# Refining a Helical Minibinder Against a Thioesterase-Domain Protein

The target is a thioesterase domain-containing protein from Pseudomonadota, and the sequence shown may be one domain of it. Thioesterases are enzymes that cleave thioester bonds. Every structure here is predicted, and the verdicts on binding are computed from those predicted structures, not measured at the bench.

Target sequence: MPDEAAPAAPPGFVYVARAPFVNHVGPLFQAEHDAPGSMTLGIRVDTIHTNTMGFMHGGMIATVCDSAMARAAVFLLQRRTVTLRMALEYFDPVKKGDWLTARGRLVDQDGEVAHTECLVKVGDTLCARGTGVFRLLRKV

The binder is a 70-residue minibinder, and this is the first template: SKDKKKLEKLIKEAEEIVKKYKLSKEDKEVLIYDAMLGKEQSKHDPKAALERFQRYVNALIEKAKKKAAQ

This is the structural model for those sequences.
């Protein structure tokens, strides 16, 4: 019942426990504030997230990106979502010890479909960019 | 938890402030963000969630006072 000690969040971020997969590969942190329709998630890259070369696995970057885009839509539209499509481009490697942020943004809503994008950064370096299409489900 | 219940009451108060003082659509969207984050945080840390949301409400009240003074 009582929370295990919540992971310490860096300034400007809050830890939020989510579904088991995200908690297992986390901890993920959410920005305390964002512009409407935006959602910034952060993670401190650790060994579990990296390949044998010490670079963050592209699929783990995609997981953070998917979460950020989905939550941007959920928070603004107050609708649950399911991912229909996601595409990513990777520009620079992300390494153990990096503080990675993924900023998802709702771009457009077309009926029961949300179109989103995400920018993935370490500091000022753009490491990846994503787009996502989500089906809007029942209200939250 | 008593802190989670206090959070829920405080969210309702914030909603009433936004409505009563006719704050903007953007203010409503910020309220939705902060309330949802607070509810999610409260699942594992209701005290911290309440404290954080109280700070948001305090700022919201000051904004409402400025608008009422115009």
């Amino acid at each position: 019942m009582p929370d295990e000690a919540a992971p310490a969040a860096p300034p400007g971020f809050v830890y939020v426990a989510r579904a088991p997969f995200v908690n297992h590969v986390g901890p993920l942190f959410q920005a305390e504030h964002d512009a409407p329709g935006s959602m910034t998630l952060g993670i401190r890259v650790d060994t579990i997230h990296t390949n044998t070369m010490g670079f963050m696995h592209g699929g783990m970057i995609a997981t953070v990106c998917d979460s950020a885009m989905a939550r941007a839509a959920v928070f603004l539209l107050q609708r649950r979502t399911v991912t229909l499509r996601m595409a990513l481009e990777y520009f620079d490697p992300v390494k153990k010890g990096d503080w990675l942020t993924a900023r998802g943004r709702l771009v457009d809503q077309d009926g029961e479909v949300a179109h989103t994008e995400c920018l993935v950064k370490v500091g000022d370096t753009l490491c990846a960019r994503g787009t996502g299409v989500f089906r809007l489900l029942r209200k939250v | 938890s008593k802190d989670k219940k206090k959070l829920e009451k405080l969210i309702k108060e914030a909603e009433e402030i936004v409505k009563k003082y006719k704050l903007s659509k953007e203010d409503k969207e910020v309220l939705i963000y902060d309330a949802m984050l607070g509810k999610e945080q409260s699942k594992h840390d209701p005290k911290a969630a309440l404290e954080r949301f109280q700070r948001y409400v305090n700022a919201l009240i000051e904004k409402a006072k400025k608008k009422a003074a115009q």

The site on the target combines a greasy helical patch (Val74, Phe75, Leu76, with Arg71 beside it), strand residues Gln30, Ala31, Ser38 and Met39, and loops containing Val14 to Ala17, Glu32 to Asp34, Pro36, Gln78 and Val140.

The binder meets it through its second helix. Met36 sits against target Val74, Phe75 and Val140, while Leu37 reaches Val14, Gln30 and Glu32. Tyr33 hydrogen-bonds to Gln30 and to the backbone of Ala31. Glu40 forms salt bridges with Arg18 and Arg71, and His44 hydrogen-bonds to the backbone of Tyr15. Glu29, Ile32 and Gln41 touch Pro36 and Leu76, Gln78, and Val14 respectively.

Each trial below tests one or two replacements on the current template. Try guessing the outcome from each heading before reading on.

## Trial 1: p.Asp34Phe with p.Met36Val

Model says p.Asp34Phe and p.Met36Val together sharply weaken the interface with the target. In the template, binder Asp34 only grazes target Glu32 and His33, while Met36 fills space against Val74, Phe75 and Val140. The model finds no dependable placement for the variant, so its contacts cannot be read. Valine's smaller size may leave the greasy patch underfilled, but the pair hides which replacement matters. The template stays.

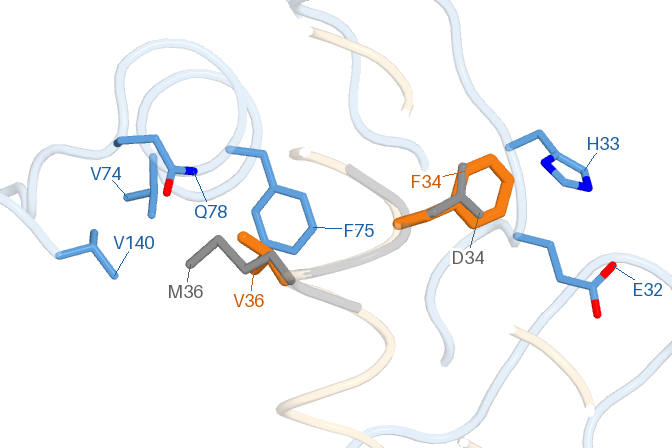
Binder p.Met36Val and p.Asp34Phe, laid onto the earlier pose near target Val74, Phe75, Glu32 and His33; old side chains are gray, new ones orange and target residues blue. The close-ups each come from a single predicted structure, whose polar contacts are dashed; the discussion ignores those that don't recur across predictions.

## Trial 2: p.Glu29Gln with p.Asp34Gln

Of the two, the template and the p.Glu29Gln plus p.Asp34Gln variant, the better predicted binder of the target is the variant, by a wide margin. Gln29 keeps the contacts Glu29 had with target Pro36 and Leu76. Gln34 gains a hydrogen bond to the backbone of Glu32, where Asp34 only grazed it; Leu37 loses its contact with Glu32. Removing a negative charge beside acidic Glu32 probably helps, though the two replacements are not separated. Both carry forward into the new template.

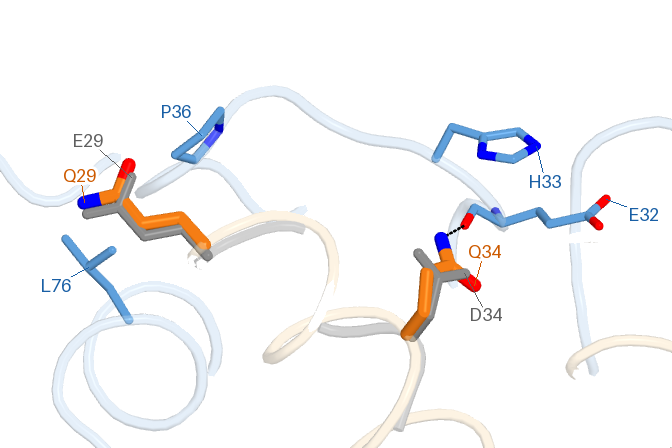
Binder p.Glu29Gln and p.Asp34Gln near target Glu32, His33, Pro36 and Leu76.

## Trial 3: p.Tyr33Phe with p.Leu37Arg

The p.Tyr33Phe and p.Leu37Arg substitutions, made together, are predicted to reduce affinity for the target greatly. Tyr33 hydrogen-bonds to target Gln30 and the Ala31 backbone and also lies against Asp34, Met39 and Phe75. Leu37 rests on Val14 and Gln30. The variant has no trustworthy modelled position. A plausible inference is that arginine's charge suits Leu37's place poorly, but phenylalanine's share is unknown. The template is unchanged.

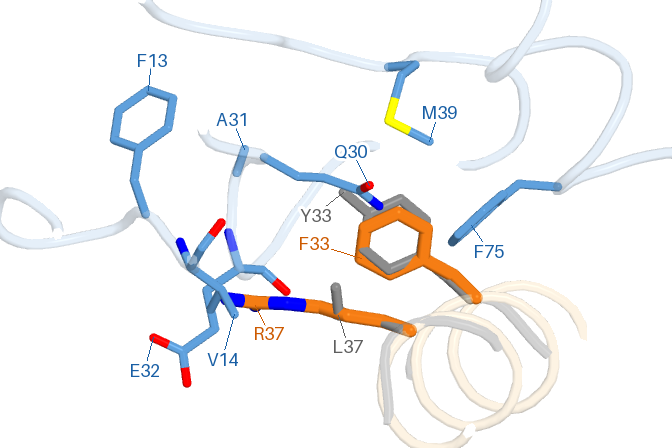
Binder p.Tyr33Phe and p.Leu37Arg, laid onto the earlier pose near target Val14, Gln30, Ala31 and Phe75.

## Trial 4: p.Gln34Met with p.Gln41Leu

Model says p.Gln34Met and p.Gln41Leu together sharply weaken the interface with the target. Gln34 supplies the hydrogen bond to the Glu32 backbone, and Gln41 lies against target Val14. The variant's placement is too uncertain to compare contacts. Methionine cannot replace the glutamine's hydrogen bond, which may contribute, although the pair leaves the cause open. The template stays.

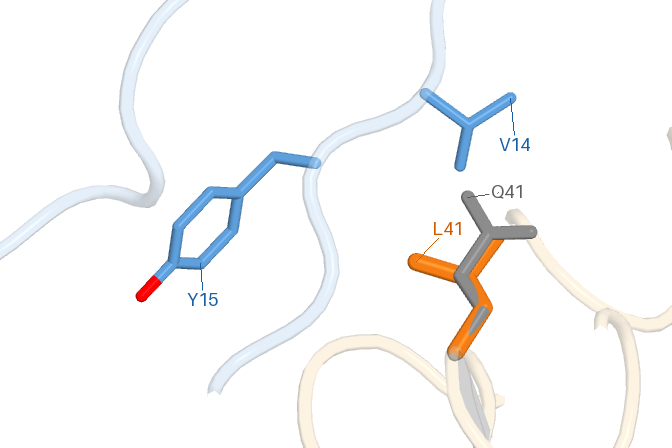
Binder p.Gln41Leu, laid onto the earlier pose near target Val14 and Tyr15.

## Trial 5: p.Glu40Gly

Of the two, the template and the p.Glu40Gly variant, the better predicted binder of the target is plainly the template. Glu40 holds a salt bridge with target Arg71 and touches Val16 and Phe75. Gly40 merely brushes Val16 and Ala17. Nearby, Ile32 trades Gln78 for Phe75, Gln29 leaves Pro36, and Tyr33 loses its bond to Gln30, while Leu37 regains Glu32. The likely cost is the missing charged side chain. The template remains as it was.

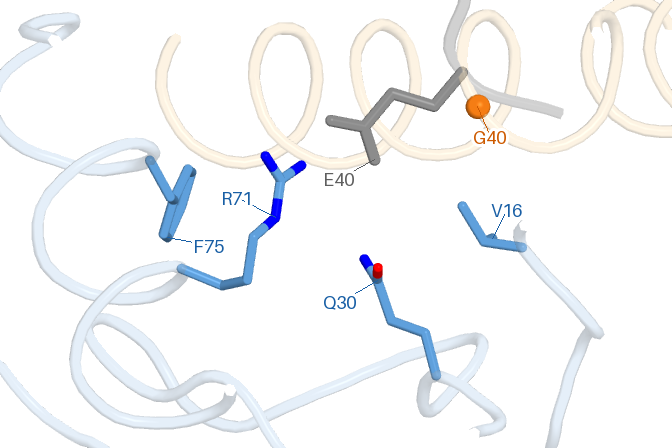
Binder p.Glu40Gly near target Val16, Gln30, Arg71 and Phe75.

## Trial 6: p.His44Asn

The p.His44Asn substitution is predicted to be roughly neutral with respect to affinity for the target. His44 in the template hydrogen-bonds to the backbones of Tyr15 and Ala17 and lies against Tyr15, Val16 and Ala17. Asn44 has only glancing contact with these residues and Ala6, while Leu37 regains Glu32. The contacts alone would suggest a loss, so they do not explain this near tie. The template keeps His44.

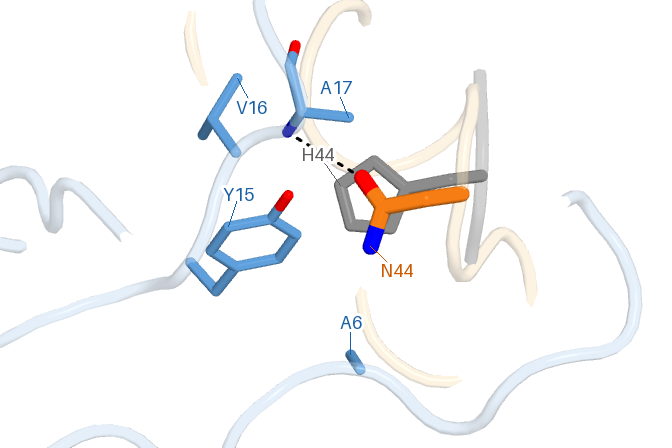
Binder p.His44Asn near target Ala6, Tyr15, Val16 and Ala17.

## Trial 7: p.Met36Phe with p.His44Phe

Model says p.Met36Phe and p.His44Phe together plainly weaken the interface with the target. Phe36 keeps Phe75 and adds Met39 and Arg71, but gives up Val74. Phe44 touches Ala5, Ala6, Tyr15 and Ala17, without His44's backbone hydrogen bonds. Elsewhere, Gln29 loses Pro36, Glu40 loses Phe75, and Ile32 shifts from Gln78 to Phe75. The bulk of two aromatic rings may disturb the fit; neither can be blamed alone. The template stays.

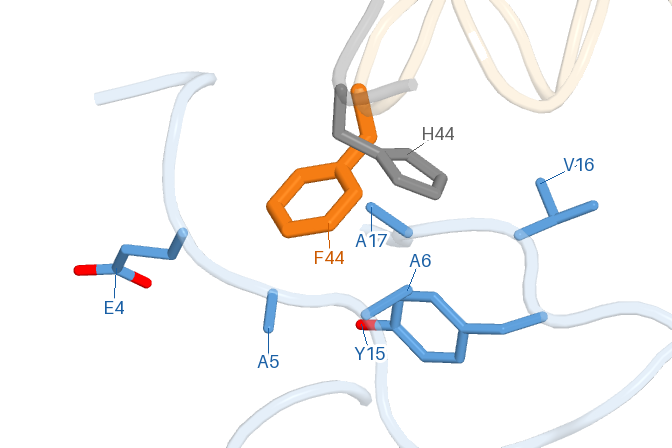
Binder p.His44Phe near target Ala5, Ala6, Tyr15 and Ala17.

## Trial 8: p.Met36Lys

Of the two, the template and the p.Met36Lys variant, the better predicted binder of the target is the template, by a wide margin. Met36 rests on target Val74 and Phe75; Lys36 keeps only Phe75. Three neighbors also lose contacts: Gln29 with Pro36, Ile32 with Gln78, and Tyr33 with Met39. A positive charge is probably costly in this greasy patch. This single replacement ties the loss to position 36, and the template keeps methionine.

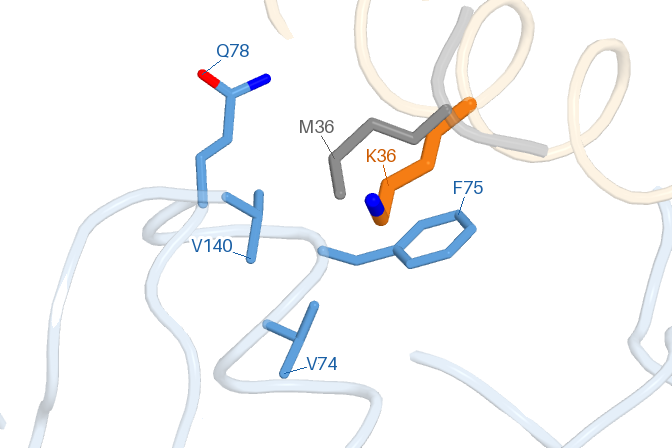
Binder p.Met36Lys near target Val74, Phe75, Gln78 and Val140.

## Trial 9: p.Glu40Ile

The p.Glu40Ile substitution is predicted to reduce affinity for the target plainly. Ile40 still lies against target Val16 and Phe75, just as Glu40 does, and Leu37 regains Glu32. What disappears is the salt bridge with Arg71. Because the greasy contacts survive, the lost charge pairing is the likeliest reason, in line with the glycine result. The template keeps Glu40.

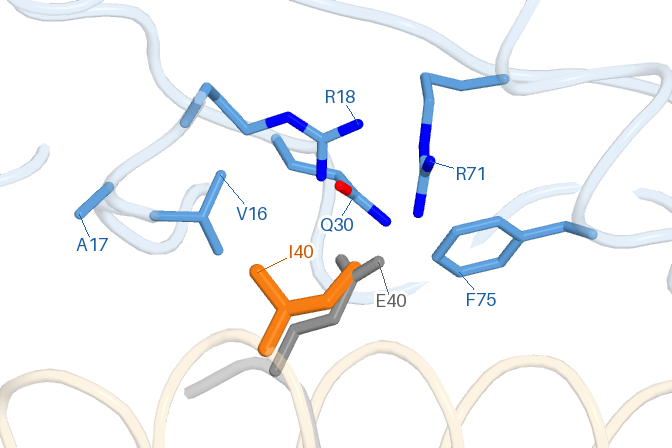
Binder p.Glu40Ile near target Val16, Arg18, Arg71 and Phe75.

## Trial 10: p.Ile32His with p.Leu37Gln

Model says p.Ile32His and p.Leu37Gln together sharply weaken the interface with the target. Ile32 sits on target Gln78, and Leu37 on Val14 and Gln30. The model cannot settle where this variant docks, so there are no new contacts to weigh. Both replacements exchange a greasy side chain for a polar one, which may be the problem, but their effects remain entangled. The template is unchanged.

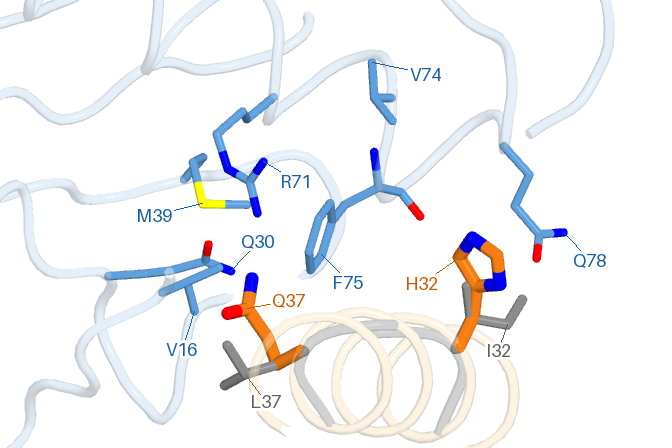
Binder p.Leu37Gln and p.Ile32His, laid onto the earlier pose near target Gln30, Val74, Phe75 and Gln78.

## Trial 11: p.Glu40Trp with p.His44Tyr

Of the two, the template and the p.Glu40Trp plus p.His44Tyr variant, the better predicted binder of the target is the template, by a wide margin. Trp40 spreads over Val16, Arg18, Arg71, Val74 and Phe75, but the salt bridge is gone. Tyr44 keeps Tyr15 and Ala17 without the backbone hydrogen bonds. Tyr33 also loses its bond to Gln30, while Leu37 regains Glu32. Wider contact evidently does not compensate here, perhaps because tryptophan lacks glutamate's charge, though Tyr44 may share the blame. The template stays.

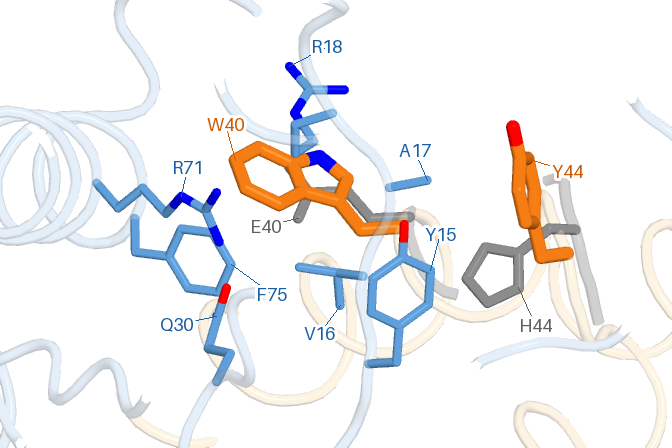
Binder p.Glu40Trp and p.His44Tyr near target Tyr15, Arg18, Arg71 and Phe75.

## Trial 12: p.Val30Ile with p.Met36Leu

The p.Val30Ile and p.Met36Leu substitutions, made together, are predicted to enhance affinity for the target clearly. Val30 has no steady contact with the target, and Ile30 gains only a glancing one with Pro36. Leu36 stays on Phe75 but gives up Val74. These contacts do not explain the gain, nor do they show which replacement earns it. Both enter the new template.

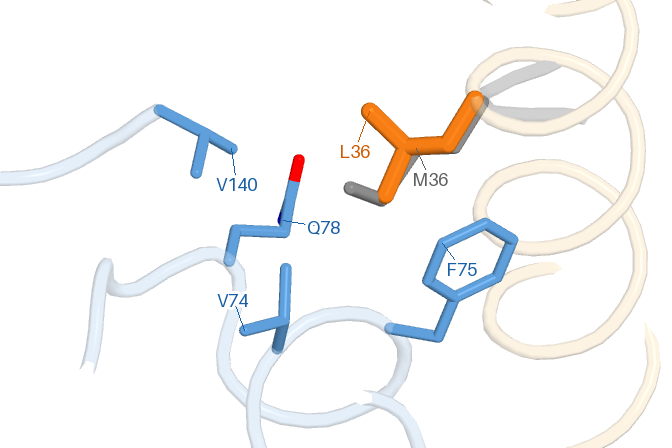
Binder p.Met36Leu near target Val74, Phe75, Gln78 and Val140.

## Trial 13: p.His44Glu

Model says p.His44Glu sharply weakens the interface with the target. Glu44 still touches target Tyr15 and Ala17, but loses Val16 and both backbone hydrogen bonds; Glu40 also loses Phe75. Missing hydrogen bonds cannot be the whole story, since asparagine lost them at little predicted cost. The added negative charge is a more plausible reason. The template keeps His44.

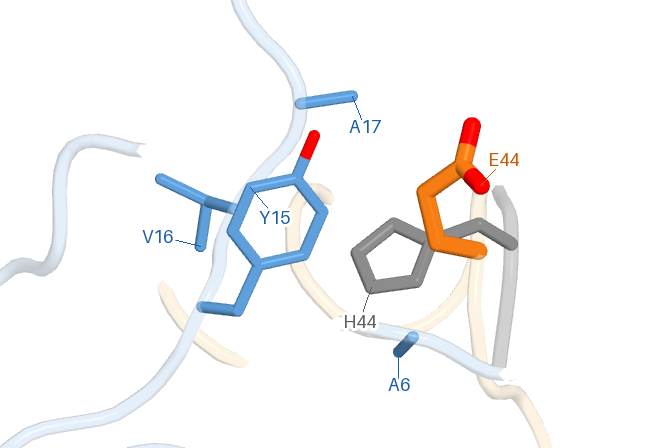
Binder p.His44Glu near target Ala6, Tyr15, Val16 and Ala17.

## Trial 14: p.Gln29Val

Of the two, the template and the p.Gln29Val variant, the better predicted binder of the target is the template, by a wide margin. Val29 holds on to Pro36 but no longer reaches Leu76, and His44 loses its hydrogen bond to the Ala17 backbone. Losing glutamine's polar group may matter, though these modest contact changes do not fully account for so large a drop. The template keeps Gln29.

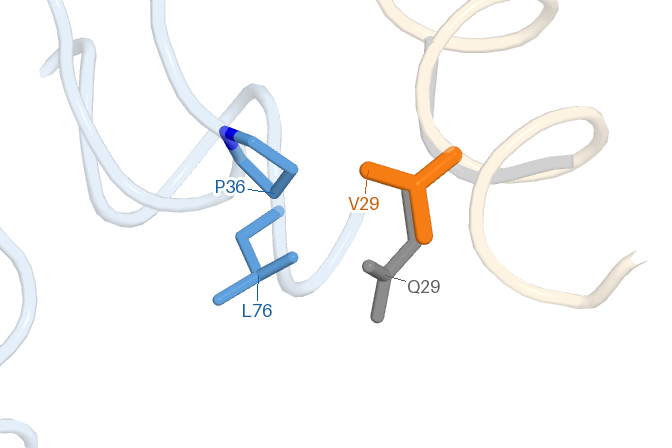
Binder p.Gln29Val near target Pro36 and Leu76.

## Trial 15: p.Ile32Met

The p.Ile32Met substitution is predicted to enhance affinity for the target clearly. Met32 stays on target Gln78, as Ile32 did, while neighboring Leu36 gains contact with Val140. Methionine is longer and more flexible than isoleucine, which may let the surrounding side chains settle better. As a single replacement, it earns the credit itself, and Met32 joins the template.

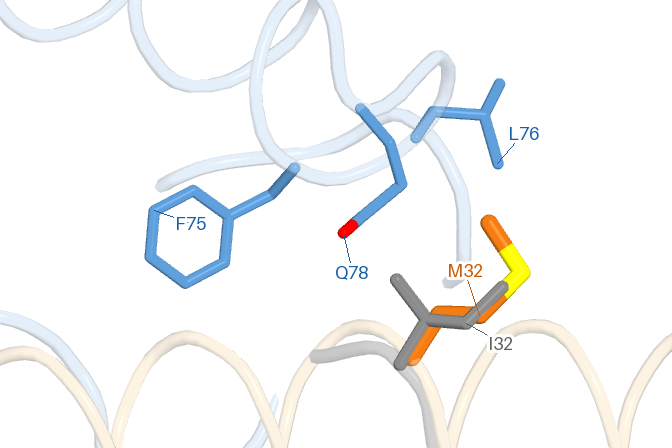
Binder p.Ile32Met near target Phe75, Leu76 and Gln78.

## Trial 16: p.Tyr33Phe with p.Leu36Gln

Model says p.Tyr33Phe and p.Leu36Gln together sharply weaken the interface with the target. Phe33 keeps Asp34, Met39 and Phe75 but loses the hydrogen bonds to Gln30 and the Ala31 backbone. Gln36 gains a hydrogen bond to Gln78 yet loses Val140. His44 also shifts from Ala17 toward Ala6. The missing tyrosine hydroxyl is a likely contributor, but Gln36 may be another. The template stays.

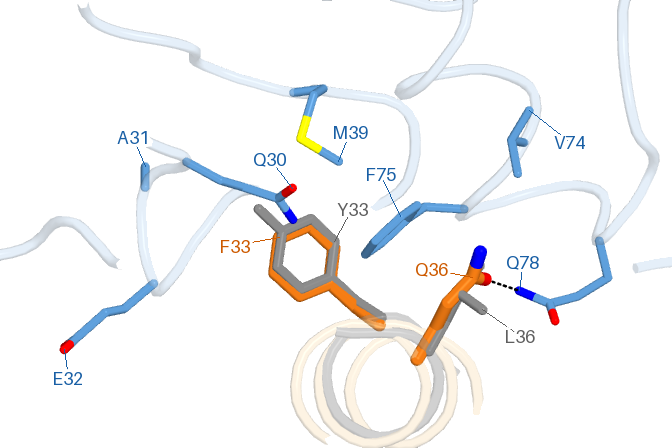
Binder p.Tyr33Phe and p.Leu36Gln near target Gln30, Ala31, Phe75 and Gln78.

## Trial 17: p.Glu26Leu

Of the two, the template and the p.Glu26Leu variant, the better predicted binder of the target is the template, by a wide margin. Glu26, also in the second helix, lies against target Pro36. With leucine there, the predicted docking becomes unreliable. Nothing in the contacts explains why, as a greasy side chain might seem compatible with proline. The template keeps Glu26.

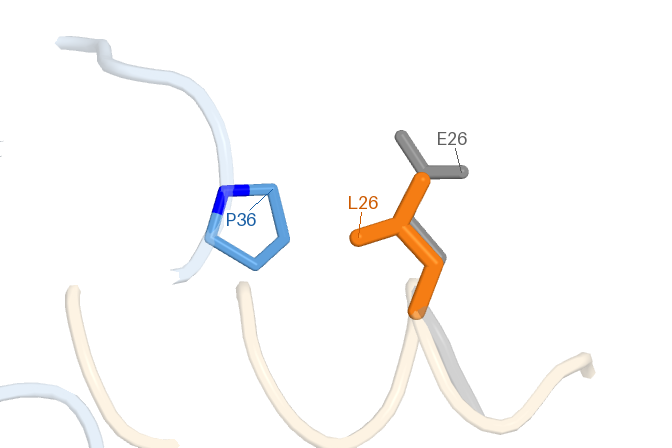
Binder p.Glu26Leu, laid onto the earlier pose near target Pro36.

## Trial 18: p.Gln29Met with p.Gln41Arg

The p.Gln29Met and p.Gln41Arg substitutions, made together, are predicted to reduce affinity for the target greatly. Gln29 touches Pro36 and Leu76, and Gln41 touches Val14. The variant yields no dependable arrangement to inspect. Methionine is similar in length to glutamine but lacks its amide, so lost polarity at position 29 may contribute; Arg41 is an equally open suspect. The template stands.

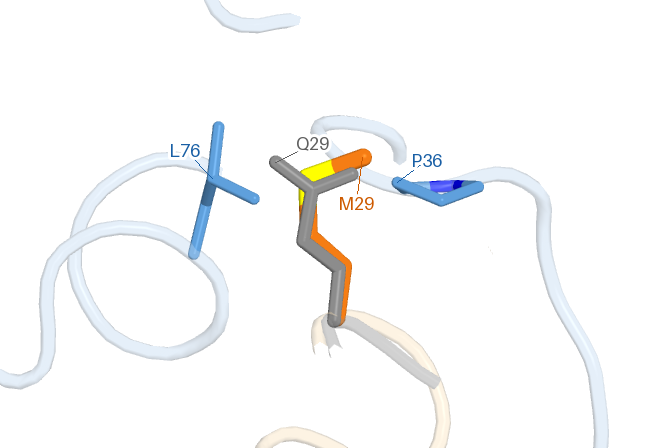
Binder p.Gln29Met, laid onto the earlier pose near target Pro36 and Leu76.

## The best design

The overall best is the template formed in trial 15. It carries Gln29, Ile30, Met32, Gln34 and Leu36, and is predicted to bind far better than the starting design: SKDKKKLEKLIKEAEEIVKKYKLSKEDKQILMYQALLGKEQSKHDPKAALERFQRYVNALIEKAKKKAAQ

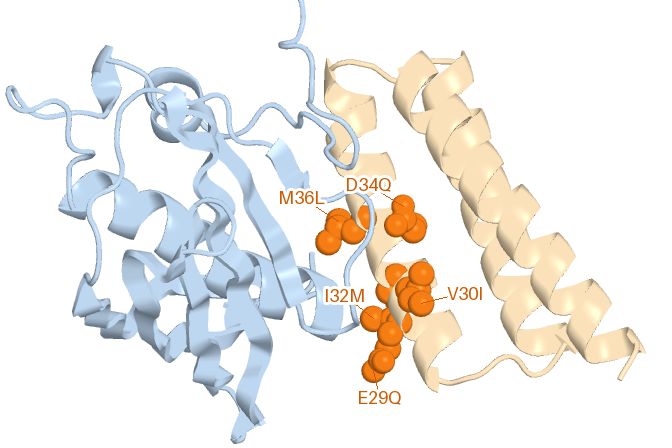
The whole final complex, with the target pale blue, the binder pale orange, and side chains that differ from the start shown as orange spheres.

## What this target wants from a binder

The predictions favor a helix that matches greasy with greasy and places polar groups precisely. Position 36, facing Phe75 and Val140, favors a medium-sized greasy side chain: leucine is in the best design, while lysine alone is sharply worse. Position 32, over Gln78, favors methionine over isoleucine. Leucine at 37, against Val14 and Gln30, looks worth keeping, though its polar replacements were tested only in pairs.

Position 40 calls for glutamate to pair with Arg71; glycine and isoleucine each cost predicted affinity. Tyrosine at 33 appears valuable for its hydrogen bonds to Gln30 and Ala31, with the caution that phenylalanine always came with a partner. Glutamine at 34 can bond to the Glu32 backbone without adding a negative charge, but its benefit arrived alongside Gln29.

At 29, near Pro36 and Leu76, glutamine is favored over valine. Position 44, beside Tyr15 and Ala17, accepts histidine or asparagine but not glutamate. Glu26 is best left alone, for reasons the model does not reveal, and Gln41 is tentatively worth keeping.

Above all, the predictions advise against putting charge into the greasy patch, giving up the Arg71 salt bridge, or assuming that a larger side chain with more contact must bind better.